# Substitutions in a minibinder against a bacterial anti-sigma factor antagonist

The target was a bacterial anti-sigma factor antagonist.

Target sequence: MEIKKTKDTGKLTIDIDGRLDTTTAPQLEKELGEQLNGVTELVFDLEKLEYISSAGLRVLLSAQKTMNKQGKMVVKNANEAVMEIFDVTGFVDILNIEGA

Starting binder sequence: SERMERELARIIADLFAEENRPDIKELFSPERLLRVIRNNYLLLAQARGMSAEEAERSYEEFVKETGGNISEMLDRIAAFAKKVLQ

Co-folded model of the target and the binder:
């Protein structure tokens, strides 16, 4: 799993390449813990994300909780398989999802 | 497919486990939770071989048995998902 971070004037964009599962979710959690101070707009670009498990969903849930307090969070470009996981789990109702 | 159904069941069982319940209730409205519960129940029932009509009737009994209590429904959905994995 590779994570690319782009930060500009309170906006943080996270590009995730690969799989977000039990073995890789801790890396994303650590990066968010280090980078969210002062962030008012958080963007997850999932164009290269192949898969997400419950561990990955919990990291997104925690990020959404944080951003509810300090700004907004957007998730974009999730593929069909990831979107089905979001749909079945109800994340389509709590995340702000753009594009595909 | 059976492989995708089993993977979704695993995700449901893990995500809706009691340890995650406070965060789930904080971020999901009761209305959204009920929709998620219904959709996942029907998915699991059909994965176990029920017709769509049988699954709907089973869901209606499930709602009656739990009294519509969301916490109790989530407990049972997690347990049901684990049975699908077996």
């Amino acid at each position: 799993m590779e994570i690319k971070k782009t930060k500009d004037t309170g906006k943080l964009t996270i590009d995730i390449d690969g799989r977000l599962d039990t073995t890789t979710a801790p890396q994303l959690e650590k990066e968010l813990g280090e980078q969210l101070n002062g962030v008012t707009e958080l963007v997850f670009d999932l164009e290269k994300l192949e898969y997400i498990s419950s561990a990955g969903l919990r990291v997104l849930l925690s990020a959404q909780k944080t951003m509810n307090k300090q700004g907004k969070m957007v998730v974009k470009n999730a593929n069909e398989a990831v979107m089905e996981i979001f749909d079945v789990t109800g994340f389509v109702d709590i995340l702000n999802i753009e594009g595909a | 497919s059976e492989r995708m159904e089993r993977e979704l069941a695993r995700i449901i069982a893990d995500l809706f486990a009691e340890e995650n319940r406070p965060d789930i209730k904080e971020l999901f409205s009761p209305e959204r939770l009920l929709r998620v519960i219904r959709n996942n129940y029907l998915l699991l029932a059909q994965a176990r071989g029920m017709s769509a009509e049988e699954a709907e009737r089973s869901y209606e009994e499930f709602v009656k048995e739990t009294g519509g209590n969301i916490s109790e429904m989530l407990d049972r959905i997690a347990a049901f998902a684990k049975k699908v994995l077996q």

All structures and binding outcomes below were predicted by computation, and none was measured.

## 1. N39K

For N39K, the predicted binding verdict was favorable. Binder Asn39, on helix 3, had no stable contact with the target, whereas Lys39 formed a salt bridge with target Asp87. The longer, positively charged side chain probably explained the gain. Elsewhere, binder Met4 gained packing against target Ala81, while binder Asp14 and Leu15 lost contacts with target Ser54 and Phe91, respectively. This candidate became the incumbent.

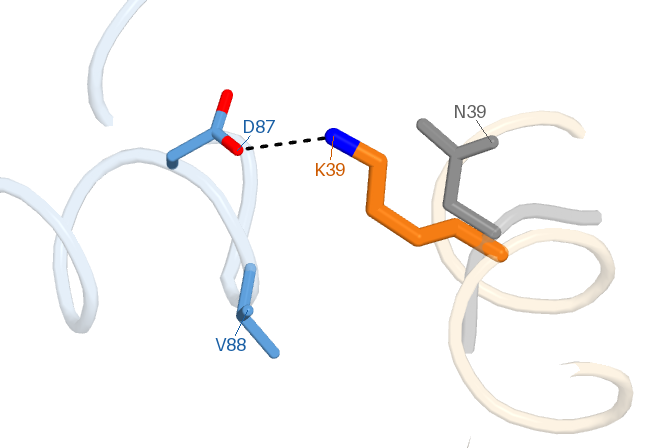
N39K, with the old side chain in gray, the new one in orange, and target Asp87 and Val88 in blue. Only one of the repeated predictions is pictured each time, with dashes for its possible hydrogen bonds; the text counts only contacts that most of the models share.

## 2. N20Y

When N20Y was applied, predicted binding went down. On binder helix 2, Tyr20 hydrogen-bonded to and packed against target Arg58, just as Asn20 had. The ring found no new partner, and binder Leu15 lost its packing against target Leu57, suggesting that the added bulk disturbed a nearby hydrophobic contact. Asn20 was retained.

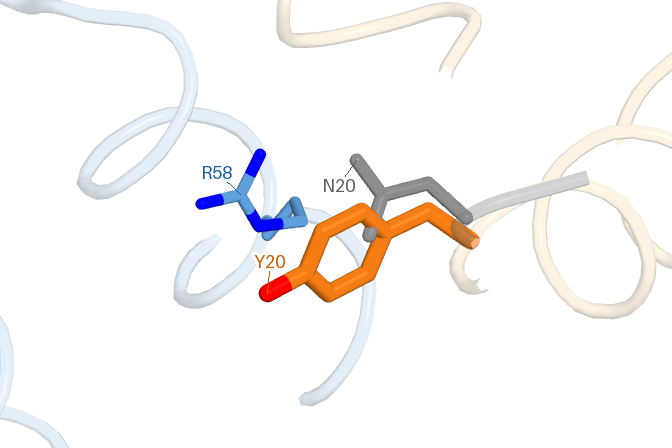
N20Y beside target Arg58.

## 3. N20W/N40F

N20W/N40F was evaluated for its effect on binding, and the prediction was strongly unfavorable. Binder Trp20 lay against target Arg58 and Leu61 but gave up the hydrogen bond to Arg58. On helix 3, Phe40 traded a hydrogen bond to the backbone of target Val88 for packing against Val88 and Thr89. Binder Glu7, Leu15 and Leu27 also lost contacts. Aromatic bulk seemed a poor replacement for the small amides, although the two effects could not be separated. Neither substitution was kept.

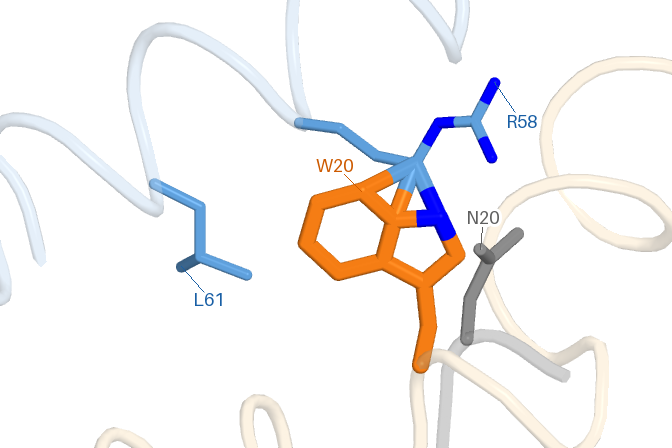
N20W beside target Arg58 and Leu61.

## 4. I11T

Of the incumbent and the I11T candidate, the better predicted binder was the incumbent, by a wide margin. Binder Ile11, on helix 1, packed against target Ile85, whereas Thr11 rested against target Ser54. Threonine is also beta-branched but is smaller and polar, so it probably left a hydrophobic patch poorly covered. Ile11 stayed.

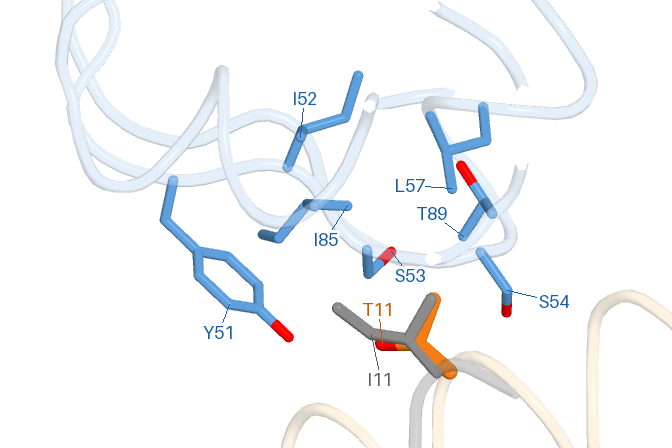
I11T among target residues including Tyr51, Ser54, Leu57, Ile85 and Thr89.

## 5. D23S/E26Q

In the D23S/E26Q mutant, predicted binding was diminished. Binder Asp23 and Glu26, on helix 2, had both formed salt bridges with target Lys65. Ser23 only grazed target Leu61 and Lys65, while Gln26 made a hydrogen bond to the lysine. Removing both negative charges from around this positive side chain was the likely cost, and the pair was discarded.

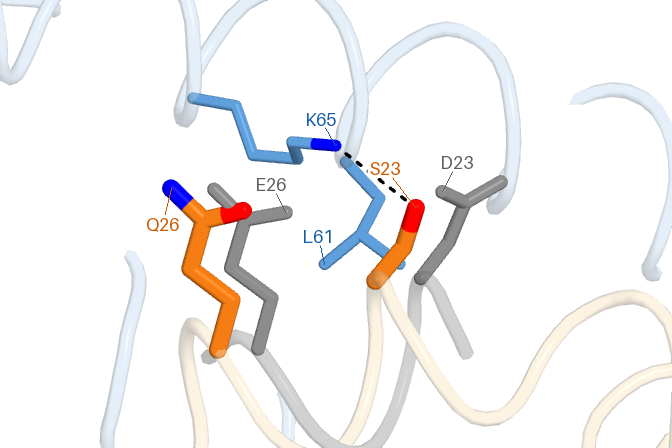
D23S/E26Q beside target Leu61 and Lys65.

## 6. L8K/K25P

For L8K/K25P, the computed verdict on binding was neutral. Binder Leu8, on helix 1, had packed against target Glu84, Ile85 and Val88. Lys8 kept the Val88 contact and formed a salt bridge with Glu84, which may have offset the lost packing. Position 25, on helix 2, had no lasting target contact as lysine or proline. Binder Leu15 and Glu26 also lost packing, and the incumbent stood.

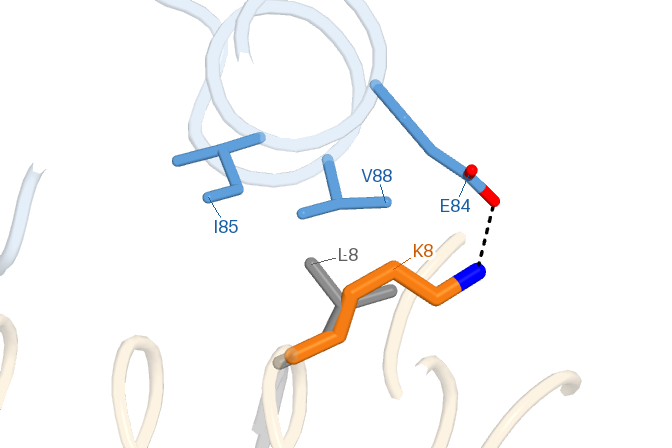
L8K beside target Glu84, Ile85 and Val88.

## 7. I24L

With I24L applied, modeled binding fell. Both isomers at this helix 2 position only brushed target Leu61, so the direct contacts did not explain the result. Binder Met4 lost its packing against target Ala81, possibly because the different branching shifted the binder's helices. Ile24 was retained.

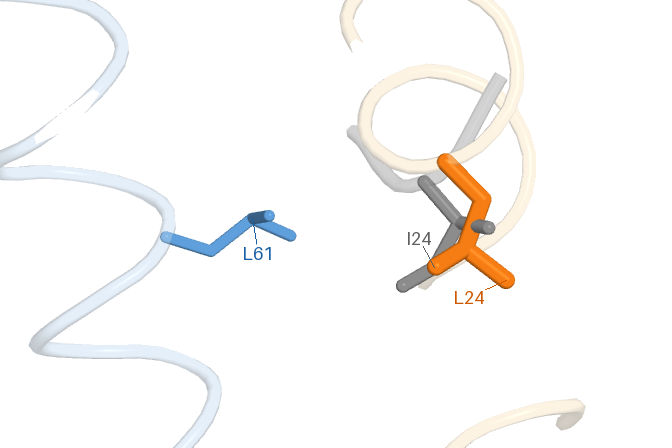
I24L beside target Leu61.

## 8. M4H/Y41H

M4H/Y41H was assessed for its effect on binding, and the computed call was favorable. On helix 1, Met4 had packed against target Ala81, whereas His4 lay against target Glu84 and hydrogen-bonded to it. Position 41, on helix 3, had no stable target contact before or after, and binder Leu8 lost its packing against target Ile85. Histidine is a suitable donor for a carboxylate, but the gain could not be assigned to either substitution alone. Both were carried forward.

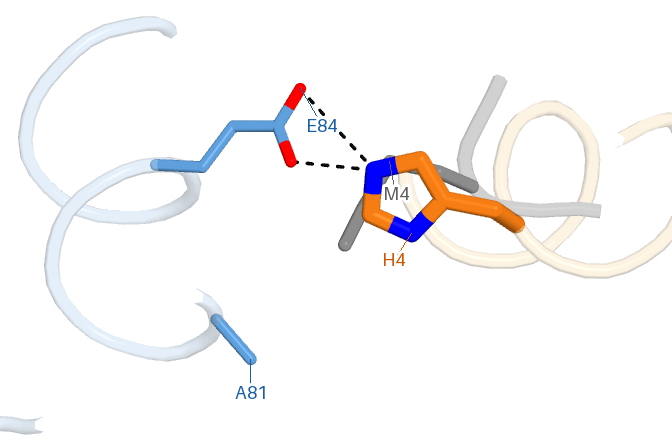
M4H beside target Ala81 and Glu84.

## 9. E7I

Between the incumbent and the E7I candidate, the incumbent was predicted to bind better. Binder Glu7, on helix 1, had packed against target Tyr51 and hydrogen-bonded to it. Ile7, whose side chain cannot accept a hydrogen bond, kept only the packing. The missing bond was the simplest explanation, and Glu7 remained.

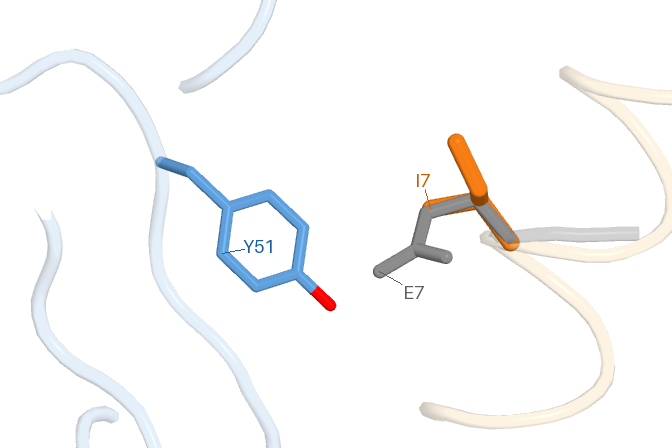
E7I beside target Tyr51.

## 10. N20D/K39N

The N20D/K39N mutant showed reduced predicted binding. Binder position 20 made only marginal contact with target Arg58, as either asparagine or aspartate. Returning position 39 to asparagine removed the salt bridge and packing with target Asp87. Binder Leu43 also lost contact with target Val88, while binder Asp23 gained contact with target Leu61. The decline agreed with the benefit of lysine in candidate 1, although Asp20 may have contributed. The incumbent was kept.

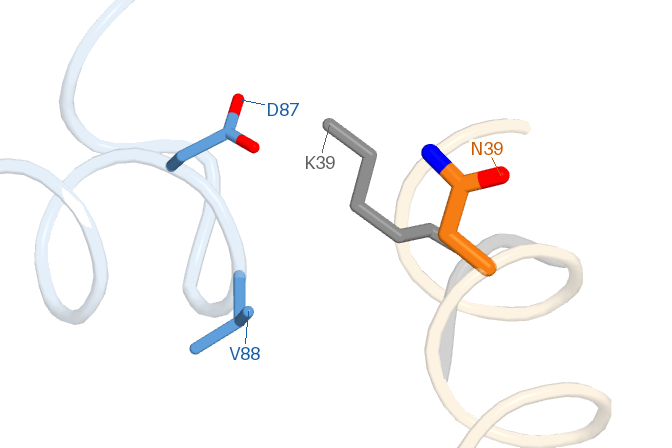
K39N beside target Asp87 and Val88.

## 11. R32W

For R32W, the predicted binding verdict was strongly unfavorable. On helix 3, Trp32 packed against target Asp93 and Ile94, as Arg32 had, but binder Leu27 lost its contact with Ile94. A broad, rigid indole may have crowded this region while offering no charge to complement Asp93. The contact changes were modest for so large a decline. Arg32 stayed.

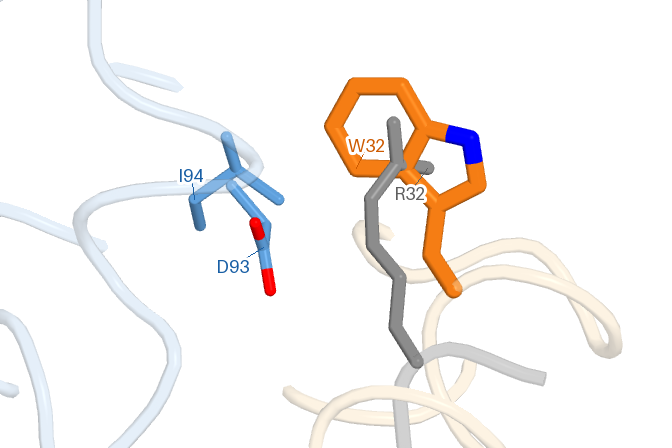
R32W beside target Asp93 and Ile94.

## 12. A78V

When A78V was introduced, predicted binding rose sharply. Position 78, on binder helix 5, had no persistent target contact as alanine or valine. The only interface change was that binder Glu7 lost its hydrogen bond to target Tyr51, so the contacts did not explain the gain. The larger side chain might have improved packing within the binder. This candidate became the incumbent.

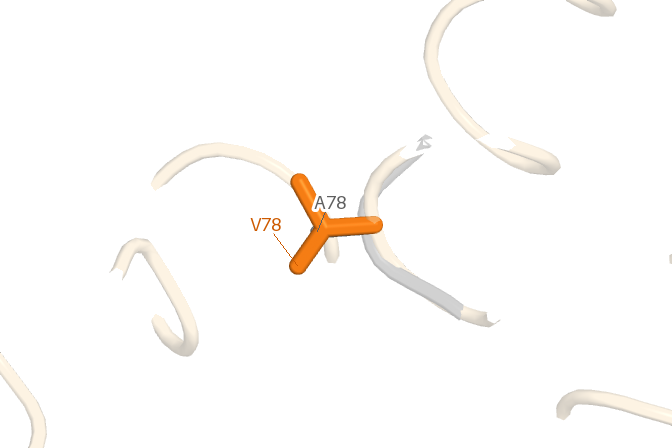
A78V, with no target residue near enough to be drawn.

## 13. E26D

E26D was evaluated, and its predicted effect on binding was neutral. On helix 2, Asp26 preserved both the salt bridge and the packing that Glu26 had made with target Lys65. The flexible lysine could presumably accommodate an acid shorter by one methylene group. The substitution was not adopted.

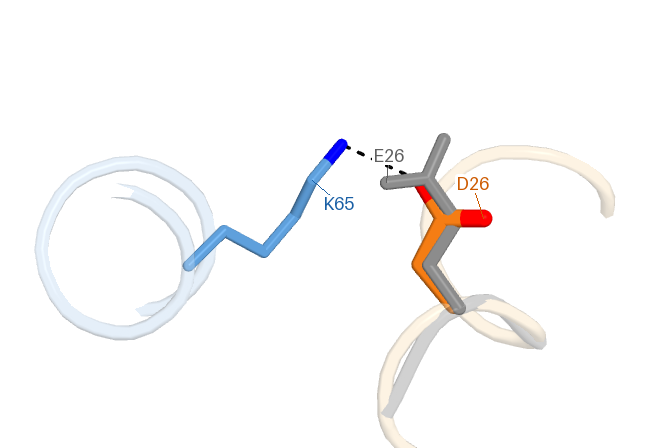
E26D beside target Lys65.

## 14. H4G

Of the incumbent and the H4G candidate, neither was clearly the better predicted binder. Gly4 lost the hydrogen bond and packing with target Glu84, while binder Glu7 regained its hydrogen bond to target Tyr51. Either these changes on helix 1 balanced, or the histidine contributed little in this background. His4 was retained.

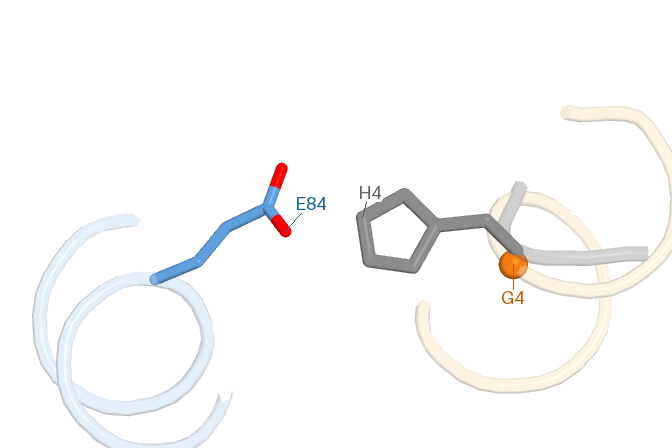
H4G beside target Glu84.

## 15. H4S

In the H4S mutant, predicted binding was preserved. Binder Ser4 scarcely reached target Glu84, and no contact appeared elsewhere to replace the histidine's hydrogen bond and packing. Together with H4G, this suggested that those contacts were dispensable. The gain in candidate 8 might instead have come from removing methionine or from Y41H. The incumbent was unchanged.

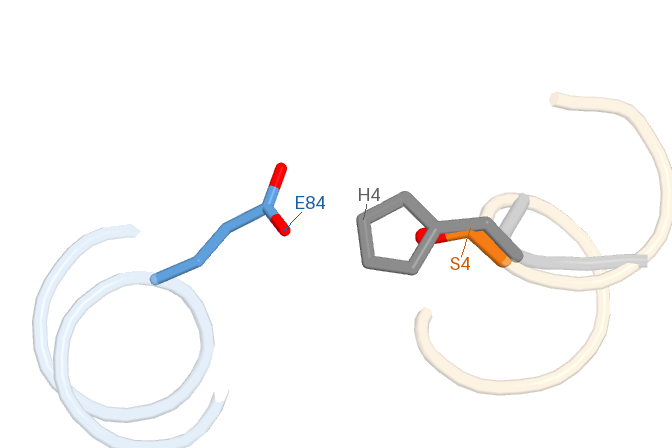
H4S beside target Glu84.

## 16. D23M

For D23M, the modeled binding verdict was neutral. On helix 2, Met23 exchanged the salt bridge with target Lys65 for hydrophobic packing against target Leu61. Binder Glu7 re-engaged target Tyr51 and binder Lys39 hydrogen-bonded to the backbone of target Asp87, while binder Leu8, Ile12 and Leu27 lost some packing. The exchange may have been tolerated because Glu26 still paired with the target lysine. Asp23 stayed.

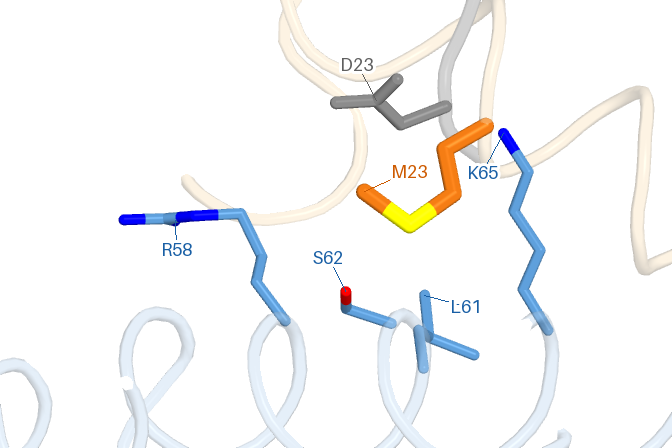
D23M among target Arg58, Leu61, Ser62 and Lys65.

## 17. E7I

When E7I was applied to the incumbent carrying Val78, predicted binding stayed flat. Here binder Glu7 was only in glancing contact with target Tyr51, and Ile7 packed against that residue. Unlike in candidate 9, there was no hydrogen bond to lose, which plausibly explained why the same substitution fared differently. It was not carried forward.

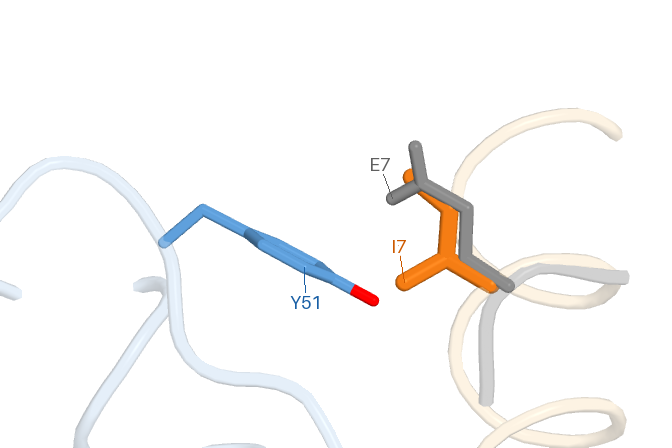
E7I beside target Tyr51.

## 18. F28Y/R32T

F28Y/R32T was assessed, and the computed call on binding was neutral. In a binder loop, Tyr28 kept the aromatic packing against target Gly90, Phe91 and Ile94 and added a hydrogen bond to the backbone of target Thr89. Binder Arg32 had bonded to the backbone of target Asp93, whereas Thr32 bonded to its side chain and still packed against it, but no longer reached Ile94. Binder Glu7 regained its contacts with target Tyr51, while binder Leu8 and Leu27 lost some packing. Gains and losses may have canceled, and the incumbent stood.

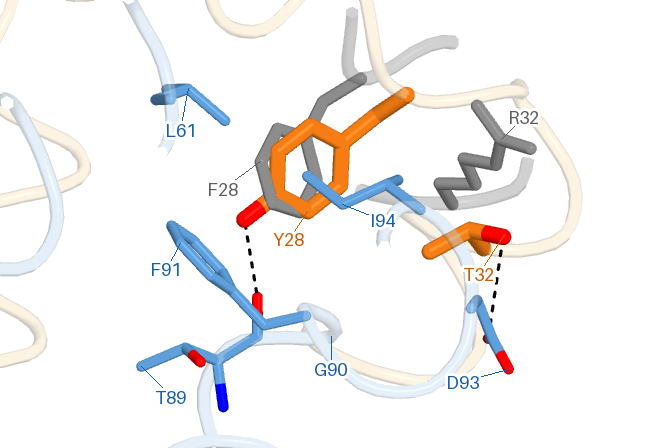
F28Y/R32T among target Leu61, Thr89, Gly90, Phe91, Asp93 and Ile94.

## Final design and target preferences

The best design was candidate 12, which carried M4H/N39K/Y41H/A78V. It was predicted to bind far better than the starting design, and its interface was modeled with confidence.

Final binder sequence: SERHERELARIIADLFAEENRPDIKELFSPERLLRVIRKNHLLLAQARGMSAEEAERSYEEFVKETGGNISEMLDRIVAFAKKVLQ

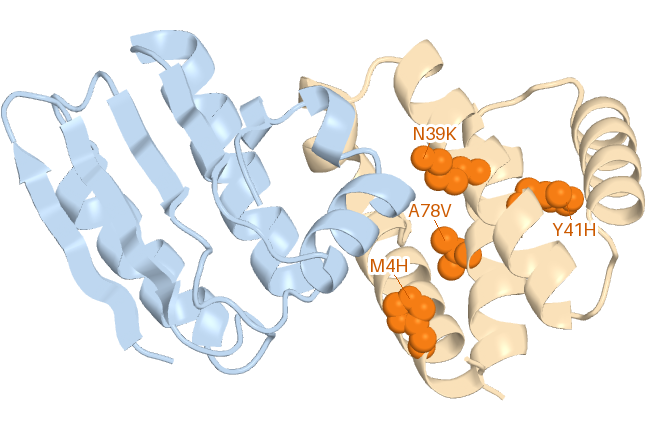
The final complex, with the target in pale blue, the binder in pale orange, and the side chains changed by M4H/N39K/Y41H/A78V as orange spheres.

The predictions favored a hydrophobic center. The clearest case was binder Ile11, which lay against target Tyr51 and Ile85 in the final model. Binder Leu15, Leu27 and the aromatic ring at position 28 together covered target Leu57, Leu61, Phe91 and Ile94, although their individual contributions were not isolated. Away from the interface, valine was strongly preferred to alanine at binder position 78.

Around that center, the predictions favored complementary charges: lysine at binder position 39 for target Asp87, and an acidic partner on helix 2 for target Lys65. Either acid served at position 26, and methionine could replace Asp23 while Glu26 remained. Binder position 4 tolerated small residues, and Glu7 was preferred to isoleucine only where it hydrogen-bonded to target Tyr51.

The predictions disfavored polar threonine at binder position 11, leucine at 24, neutralizing 23 and 26 together, and large aromatics at 20 or 32. Replacing Asn40, which bonded to the target backbone, was tested only alongside Trp20, and that pair also fared poorly.